# A minibinder against the antitoxin HicB: substitutions at the interface

## The target surface and the starting design

The surface covered by the binder is a mixed one: a helix offering both greasy and acidic side chains, flanked by strand and loop residues that are mostly polar. It belongs to the bacterial antitoxin HicB, whose sequence here may be one domain of the full protein. HicB is the antitoxin of a toxin–antitoxin pair and neutralizes the toxin HicA. The binder is a minibinder of 71 residues.

Target sequence: MENLDRYTYREEWSEEDGVYIARCLEFPSLSAHGTSPEAALAELRGIVAIIVADLSANGEAIPEPLGLRQYSGRLVLRLPKALHREAAIRAAEEGVSLNQYLLARLA

Starting binder sequence: MTQEEKREAARFILTDKRQRDSSAWFALVKIANQDPEFAPFLREMLEEVLPNAPKDNAARSLVRVALRRLR

Computed backbone of the complex, before any changes:
């Protein structure tokens, strides 16, 4: 129950469907439609609550909210070889490390 | 809606690879709970979907809950 409000919700207008769509990043298979962002979100939150209760009752893993997870700040990137080469060359041209170059592109 | 229209809607929603609208699934259950002729059809379709959609446990949970809510 407490984690239901800590999940990562997004709402957007769908021109194709003519409605607002709410999604929850921790439950990518779940979505809801609404005539307003608030209505779509309310519907989705109800569905997430139902699914979390069902997973708990069946002893299945319940996703941890993304915002509550621990992040070390370290990761391994796998890049296409051509992109890796280009990034390395551009970093050298700018006089920075590859890590510094890549960080500037994320910001 | 006629029985034929309800069955066509169920086939569209439950077999459309691009349709992942959770609220449509529960809308079908609501319709079926008010229509004893439609309910067995929907139950059979949901039971067929369950073994073939194990992308994540939330998707399987959705089908399981829908089945539980059918009367």
């Amino acid at each position: 129950m407490e984690n239901l409000d800590r999940y990562t919700y997004r709402e957007e207008w769908s021109e194709e469907d003519g409605v607002y769509i709410a999604r929850c990043l921790e439950f990518p298979s779940l979505s809801a439609h609404g005539t307003s962002p608030e209505a779509a979100l309310a519907e989705l939150r109800g569905i997430v609550a139902i699914i979390v209760a069902d997973l708990s009752a069946n002893g299945e893993a319940i996703p941890e909210p993304l915002g509550l997870r621990q992040y070390s700040g370290r990761l391994v990137l796998r890049l296409p070889k051509a992109l890796h080469r280009e990034a390395a060359i551009r970093a050298a041209e700018e006089g920075v490390s590859l890590n510094q170059y890549l960080l500037a592109r994320l910001a | 809606m006629t029985q034929e229209e309800k069955r066509e809607a169920a086939r569209f929603i439950l077999t459309d690879k691009r349709q992942r609208d959770s609220s449509a699934w529960f809308a079908l259950v609501k319709i079926a709970n008010q229509d004893p002729e439609f309910a067995p059809f929907l139950r059979e379709m949901l039971e067929e979907v369950l073994p073939n959609a194990p992308k994540d446990n939330a998707a399987r949970s959705l089908v399981r809950v829908a089945l539980r809510r059918l009367r």

All structures and outcomes below are computed, not measured, and none of them is experimental evidence of binding.

On the target, the helix presents Ile47, Ile50, Ile51 and Leu55 alongside the acidic Glu43 and Asp54. Nearby strands supply Arg23, Leu30, Ser31 and His33, and loops supply Phe27, Pro28, Ser29, Glu60 and Ala61.

The starting binder meets this surface with two regions. In the first, Arg20, Asp21 and Ser22 hydrogen-bond to the target's Ser31 and His33, while Phe26 lies against Ile47. In the second, the binder's fourth helix places Ser61, Leu62 and Val65 against the isoleucines and Leu55, with Arg64 and Arg68 forming salt bridges to the acidic residues. Just before that helix, Asp56 hydrogen-bonds to Ser29.

Each candidate below is compared with the running best, which at first is the starting design.

## N57T

Binder Asn57 sits early in the fourth helix and makes only slight contact with the target's Leu55, Glu60 and Ala61. This candidate replaces it with threonine.

The prediction places the candidate level with the running best, which stays as it is. Thr57 keeps only a light touch on Leu55. Next to it, Asp56 gives up its hydrogen bond to Ser29 and gains one to the backbone of Ala61, but now lies close to the like-charged Glu60. These gains and losses may roughly cancel.

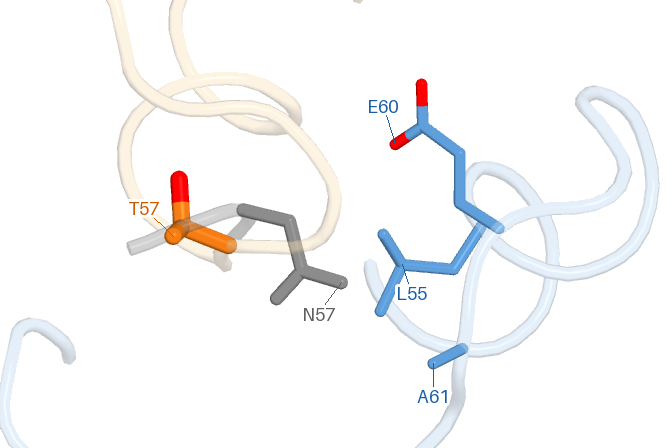
Close-up of N57T, with the old side chain in gray, the new one in orange, and the target's Leu55, Glu60 and Ala61 in blue. Dashes in these pictures mark polar contacts in a single prediction; the discussion ignores those that don't recur across predictions.

## L62W

Leu62, in the fourth helix of the binder, rests against the target's Ile51. The substitution puts a much larger aromatic side chain, tryptophan, in its place.

The candidate is expected to be a weaker binder than the running best and is not carried forward. Trp62 still contacts Ile51, and the neighboring Ala58 gains contact with Phe27. Farther away, the side chain of Ser22 loses its hydrogen bond to the backbone of Ser31. The bulk of tryptophan may be poorly accommodated here, though the contacts explain the result only in part.

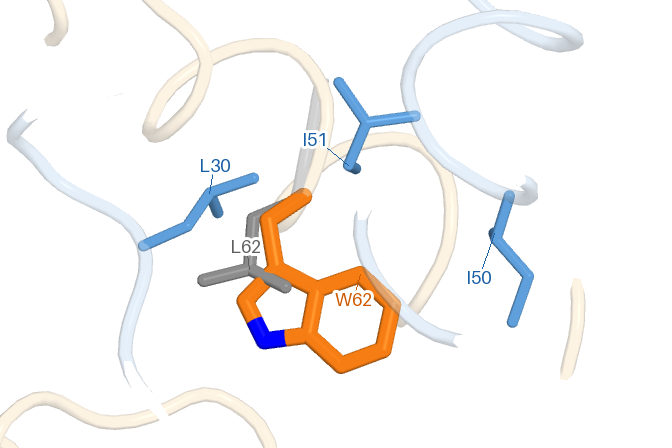
Close-up of L62W with the target's Leu30, Ile50 and Ile51.

## S22Q with A58F

Two substitutions come together. Ser22, in the binder's second helix, pairs with Ser31 backbone to backbone, adds a side-chain hydrogen bond to the same backbone, and sits against Ile47. Ala58, in the fourth helix, only grazes Phe27, Leu30 and Ile51. They become glutamine and phenylalanine.

This candidate comes out behind in the prediction, so the running best stands. Phe58 gains contact with Phe27, Leu55 and Pro63, but Gln22 keeps none of the earlier contacts and leans on Leu30 instead. Asp56 also loses its hydrogen bond to Ser29, and Ser61 its contact with Leu55. The added aromatic surface apparently does not repay the lost polar contacts; the share of each substitution is not separable.

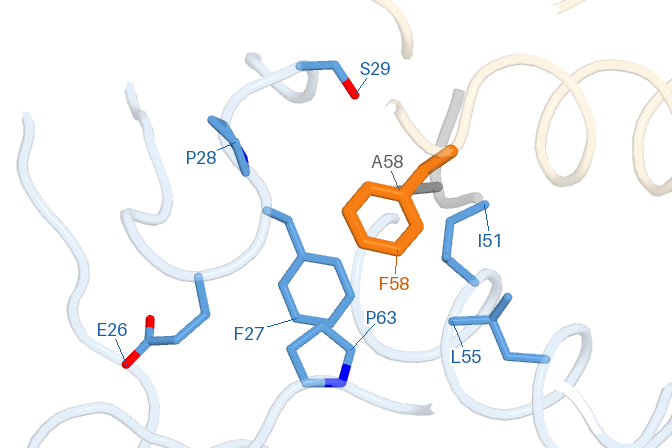
Close-up of A58F with the target's Glu26, Phe27, Pro28, Ser29, Ile51, Leu55 and Pro63.

## A59V

Ala59, also in the fourth helix, makes no more than marginal contact with the target's Ser29. Valine is a modest enlargement that keeps the position nonpolar.

The candidate is predicted to bind more tightly than the running best and replaces it, so Val59 is carried forward. Val59 itself touches Ser29 as lightly as alanine did. Elsewhere, the backbone of Arg20 gains a hydrogen bond to His33 and Ser23 gains contact with Ile47, while Asp21 loses its hydrogen bond to His33. The direct contacts of residue 59 do not explain the gain.

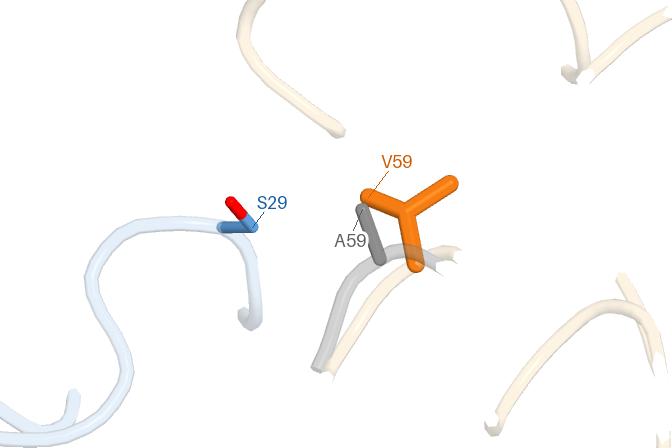
Close-up of A59V with the target's Ser29.

## S22A with M45E

Ser22 is changed again, this time to alanine, in the background that contains Val59. It still has both of its hydrogen bonds to Ser31 and its contact with Ile47. The accompanying substitution turns Met45, in the third helix and without steady contact to the target, into glutamate.

Together the two are expected to help, and this candidate becomes the running best. Ala22 gives up the side-chain hydrogen bond but keeps the backbone pairing with Ser31 and the contact with Ile47. Glu45 makes no steady contact either. Gln19 now hydrogen-bonds to Arg23 and to the backbone of Pro28, while some contacts of Arg20, Asp21 and Ser23 are lost. A small nonpolar residue may simply suit the neighborhood of Ile47, but the pair is untested apart, so neither substitution can claim the gain.

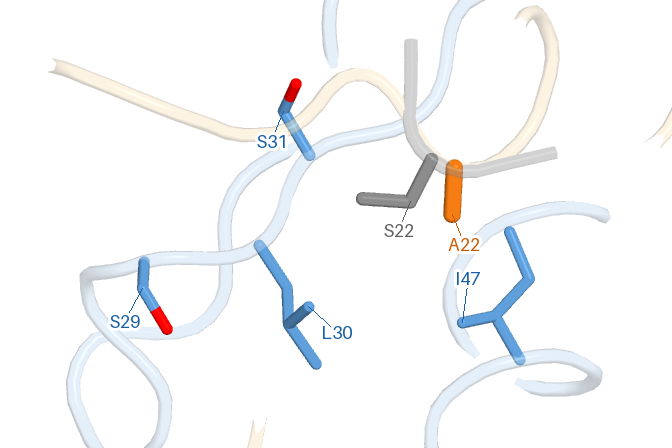
Close-up of S22A with the target's Ser29, Leu30, Ser31 and Ile47.

## A22E with V65I

The newly placed Ala22 becomes glutamate, while Val65 in the fourth helix, which fits against Ile50 and Asp54, becomes isoleucine.

The prediction is a much weaker binder, and both substitutions are dropped. Glu22 reaches Leu30 and Ile47 and hydrogen-bonds through its side chain to the backbone of Ser31, but the backbone pairing is gone. Ile65 keeps Asp54 and loses Ile50, and Gln19 loses its contacts with Arg23 and Pro28. A charged side chain beside nonpolar Leu30 and Ile47 is a likely burden, although the larger residue at 65 may contribute too.

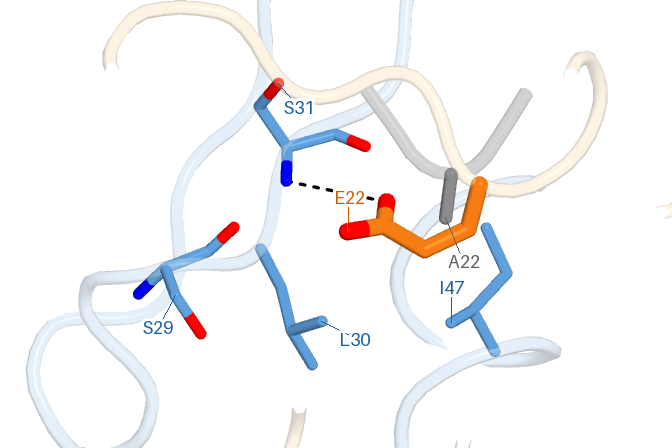
Close-up of A22E with the target's Ser29, Leu30, Ser31 and Ile47.

## N57P with A58T

In the running best, Asn57 sits against Leu55 and its side chain hydrogen-bonds to the backbone of Ala61; Ala58 contacts Phe27 and Leu30. Proline and threonine take their places.

Against the running best, this candidate is expected to be the weaker of the two and is set aside. Pro57 retains only faint contact with Leu55 and Glu60, and Thr58 keeps Leu30 but not Phe27. Arg20 also loses a backbone hydrogen bond to Ser31. The side chain of proline cannot hydrogen-bond, which may account for part of the loss; the effect of threonine is not isolated.

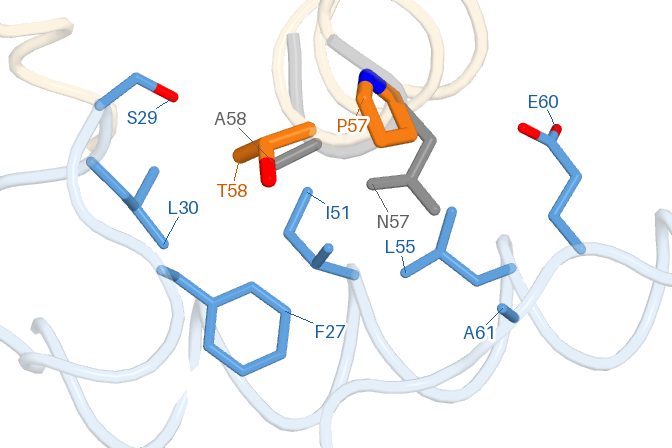
Close-up of N57P and A58T with the target's Phe27, Ser29, Leu30, Ile51, Leu55, Glu60 and Ala61.

## Q19E with R20P

These neighbors lie in the loop before the second helix. Gln19 contacts Arg23 and hydrogen-bonds to it and to the backbone of Pro28. Arg20 pairs through its backbone with Ser29 and Ser31 and also rests on Ser29. The candidate carries glutamate and proline instead.

It is predicted to bind more weakly, and the running best is kept. Glu19 forms a salt bridge with Arg23 and touches Ser29 and Ser31, but its hydrogen bond to Pro28 is gone. Pro20 keeps its backbone link to Ser31 and loses the one to Ser29. Proline lacks the backbone N–H of other residues, which may limit its pairing with the strand.

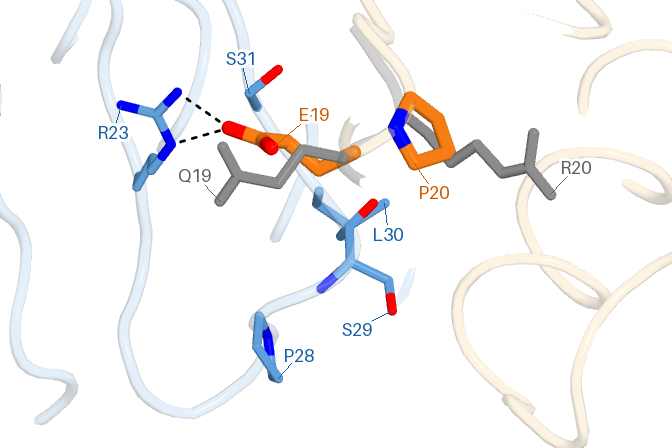
Close-up of Q19E and R20P with the target's Arg23, Pro28, Ser29, Leu30 and Ser31.

## R20P

Here the proline stands alone, with Gln19 left in place. Arg20 again starts with its backbone pairing to Ser29 and Ser31 and its contact with Ser29.

The substitution is expected to hurt by itself, and Arg20 stays. As before, Pro20 loses the backbone pairing with Ser29 and keeps that with Ser31, while Asp21 gains contact with His33. The missing backbone N–H remains a plausible reason.

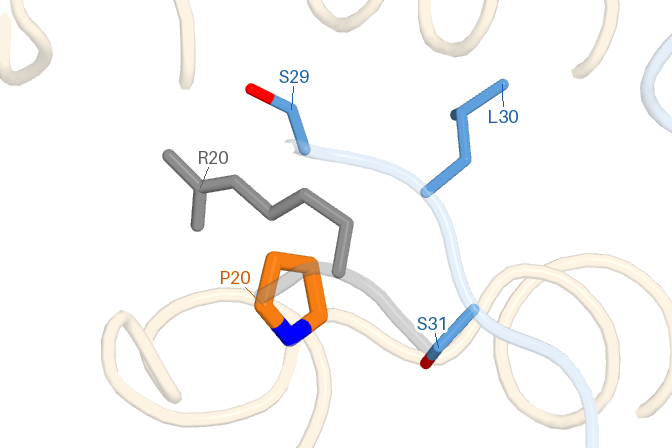
Close-up of R20P with the target's Ser29, Leu30 and Ser31.

## T15S with R20P

The same proline is combined with a change of Thr15, in the first helix, to serine. Thr15 has no steady contact with the target, and Arg20 has the backbone pairing already described.

This candidate, too, falls behind the running best in predicted binding and is not adopted. Ser15 makes no steady contact, and Pro20 again lacks the pairing with Ser29. The result is consistent with a cost from proline; any effect of serine remains unseen.

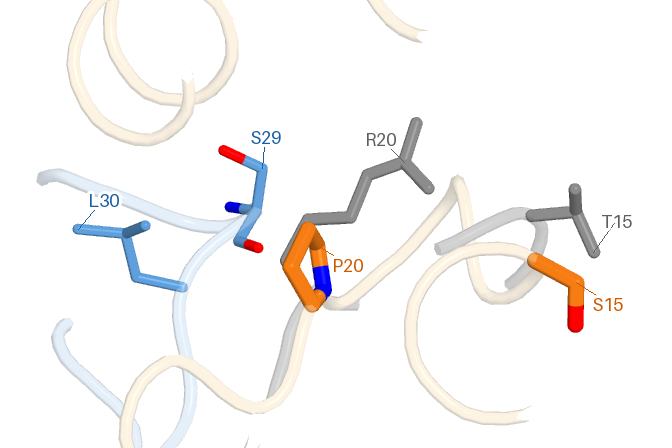
Close-up of R20P and T15S with the target's Ser29 and Leu30.

## S23N

Ser23, in the second helix, contacts His33 and hydrogen-bonds through its side chain to that residue's backbone. Asparagine is larger and still polar.

No real difference in binding is predicted, and Ser23 is retained. Asn23 keeps the old hydrogen bond, adds one to the His33 side chain, and also contacts Ala32 and Glu43. Gln19, however, loses its hydrogen bond to the backbone of Pro28, which may offset the local gain.

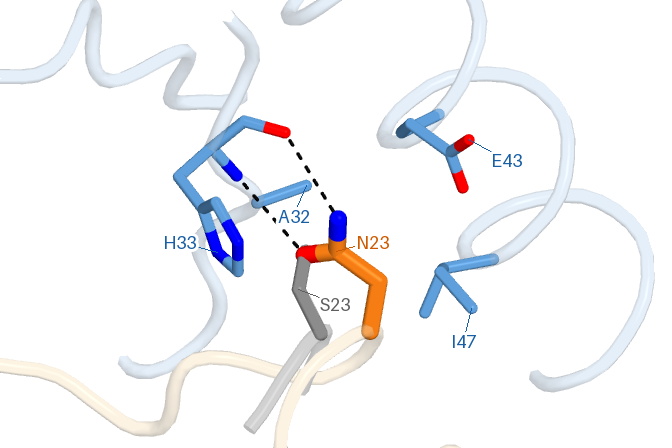
Close-up of S23N with the target's Ala32, His33, Glu43 and Ile47.

## R18V with V65G

Arg18, in the loop, has no steady contact with the target. Val65 fits against Ile50 and Asp54. They become valine and glycine.

The candidate is expected to be a far weaker binder, leaving the running best unchanged. Val18 makes no steady contact, and Gly65 loses both of its predecessor's. Gln19 also loses its contacts with Arg23 and Pro28, though Leu62 gains Leu30. Glycine has no side chain to cover Ile50, a likely reason for the drop, but the removal of a positive charge at 18 cannot be excluded.

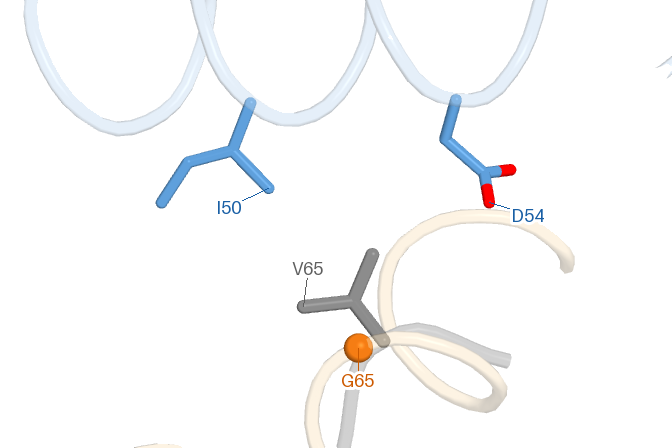
Close-up of V65G with the target's Ile50 and Asp54.

## N57D

Asn57, with its contact to Leu55 and its hydrogen bond to the backbone of Ala61, is replaced by aspartate, similar in size but negatively charged.

In the prediction this candidate trails the running best, so Asn57 remains. Asp57 hydrogen-bonds to Ser29 but loses Leu55 and Ala61. Asp56 drops its own bond to Ser29, and Arg60 its salt bridge with Glu60. Another negative charge near the acidic Glu60 is probably unwelcome.

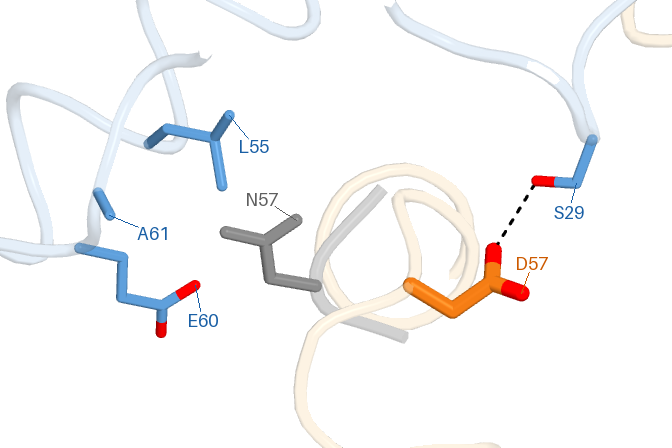
Close-up of N57D with the target's Ser29, Leu55, Glu60 and Ala61.

## Q19Y with V65Y

Tyrosine is introduced at two places: at Gln19, which hydrogen-bonds to Arg23 and to the backbone of Pro28, and at Val65, which contacts Ile50 and Asp54.

A large loss of affinity is predicted, and neither tyrosine is kept. Tyr19 lies against Ile21 and Arg23 without the former hydrogen bonds, and Tyr65 keeps Ile50 but not Asp54. Tyrosine is much bulkier than valine and may fit badly at 65, yet the two changes cannot be judged separately.

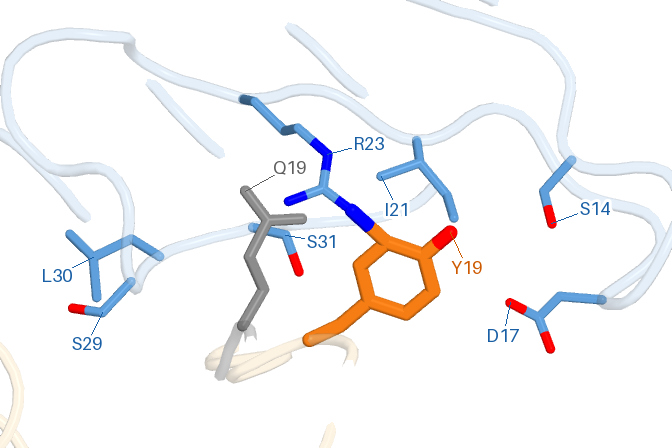
Close-up of Q19Y with the target's Ser14, Asp17, Ile21, Arg23, Ser29, Leu30 and Ser31.

## F26S with A58I

Phe26, in the second helix, covers part of Ile47, and Ala58 contacts Phe27 and Leu30. The candidate has serine and isoleucine at these positions.

It is predicted to bind much more weakly than the running best, which is retained. Ser26 only brushes Glu43 and Ile47, and Ile58 keeps Phe27 but not Leu30. Arg20 gains contacts with Pro28, whereas Gln19 loses all of its own. Exchanging a large aromatic side chain for a small polar one next to Ile47 is a likely cost, with the part played by Ile58 unresolved.

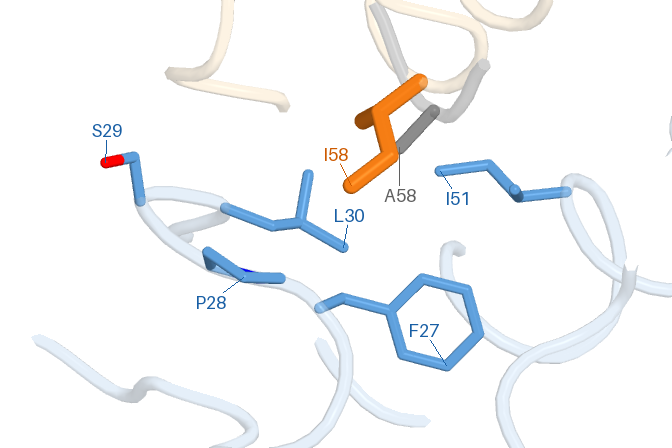
Close-up of A58I with the target's Phe27, Pro28, Ser29, Leu30 and Ile51.

## D56W

Asp56, in the loop leading into the fourth helix, hydrogen-bonds to Ser29. Tryptophan replaces this small acidic residue with a large, mostly nonpolar one.

The substitution is expected to hurt badly, and Asp56 stays. Trp56 finds no steady contact, and Asn57 loses both Leu55 and the backbone of Ala61. Gln19 also loses its hydrogen bond to Pro28. Tryptophan cannot replace the carboxylate of aspartate, which probably explains part of the loss.

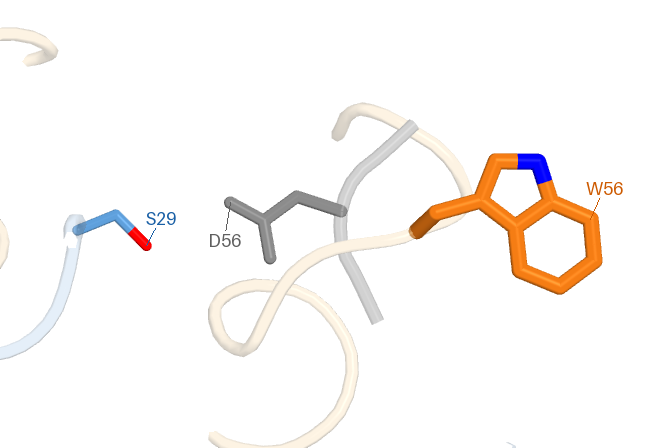
Close-up of D56W with the target's Ser29.

## The overall best design

The best design combines A59V, S22A and M45E. It is predicted to bind far more tightly than the starting design, and its interface is modelled with confidence.

Final binder sequence: MTQEEKREAARFILTDKRQRDASAWFALVKIANQDPEFAPFLREELEEVLPNAPKDNAVRSLVRVALRRLR

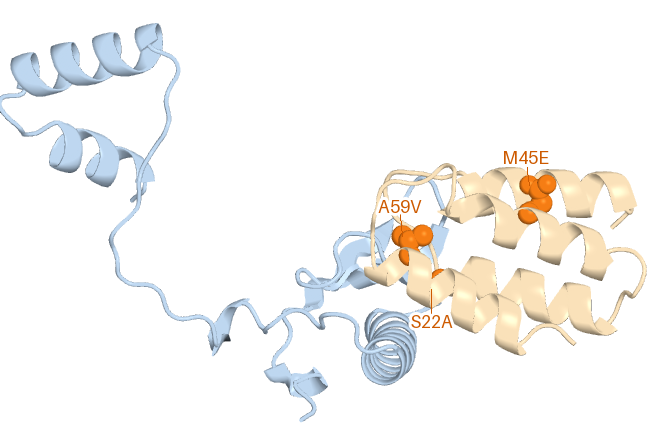
The whole final complex, with the target in pale blue, the binder in pale orange, and the side chains that differ from the start as orange spheres.

## What this target wants from a binder

The predictions favor a nonpolar core against the target's helix. Phe26 covers Ile47, Leu62 meets Ile51, and Val65 meets Ile50. Tryptophan at 62 is predicted to be worse on its own. At 65, glycine, isoleucine and tyrosine all appear in much weaker candidates, which points to a medium-sized valine, although each came with another change. The case for an aromatic residue at 26 carries the same doubt.

Position 22 seems to want a small side chain that leaves the backbone pairing with Ser31 intact. Alanine appears in an improved pair, while glutamine and glutamate appear in weaker ones. At 20, proline is best avoided, since it is predicted to hurt even alone. At 19, glutamine's hydrogen bonds to Arg23 and Pro28 look useful, but no substitution there was tested alone.

Near Ser29 and Ala61, the predictions favor Asp56 and a neutral polar residue at 57: asparagine and threonine perform alike at 57, whereas aspartate is worse. Alanine at 58 holds its place against larger residues, again only in paired tests. Valine at 59 is favored for reasons the contacts do not show.

Finally, Arg60, Arg64 and Arg68 form salt bridges with Asp54 and Glu60. None of them was varied, but their positive charge suits this acidic patch, and keeping it is the sensible expectation.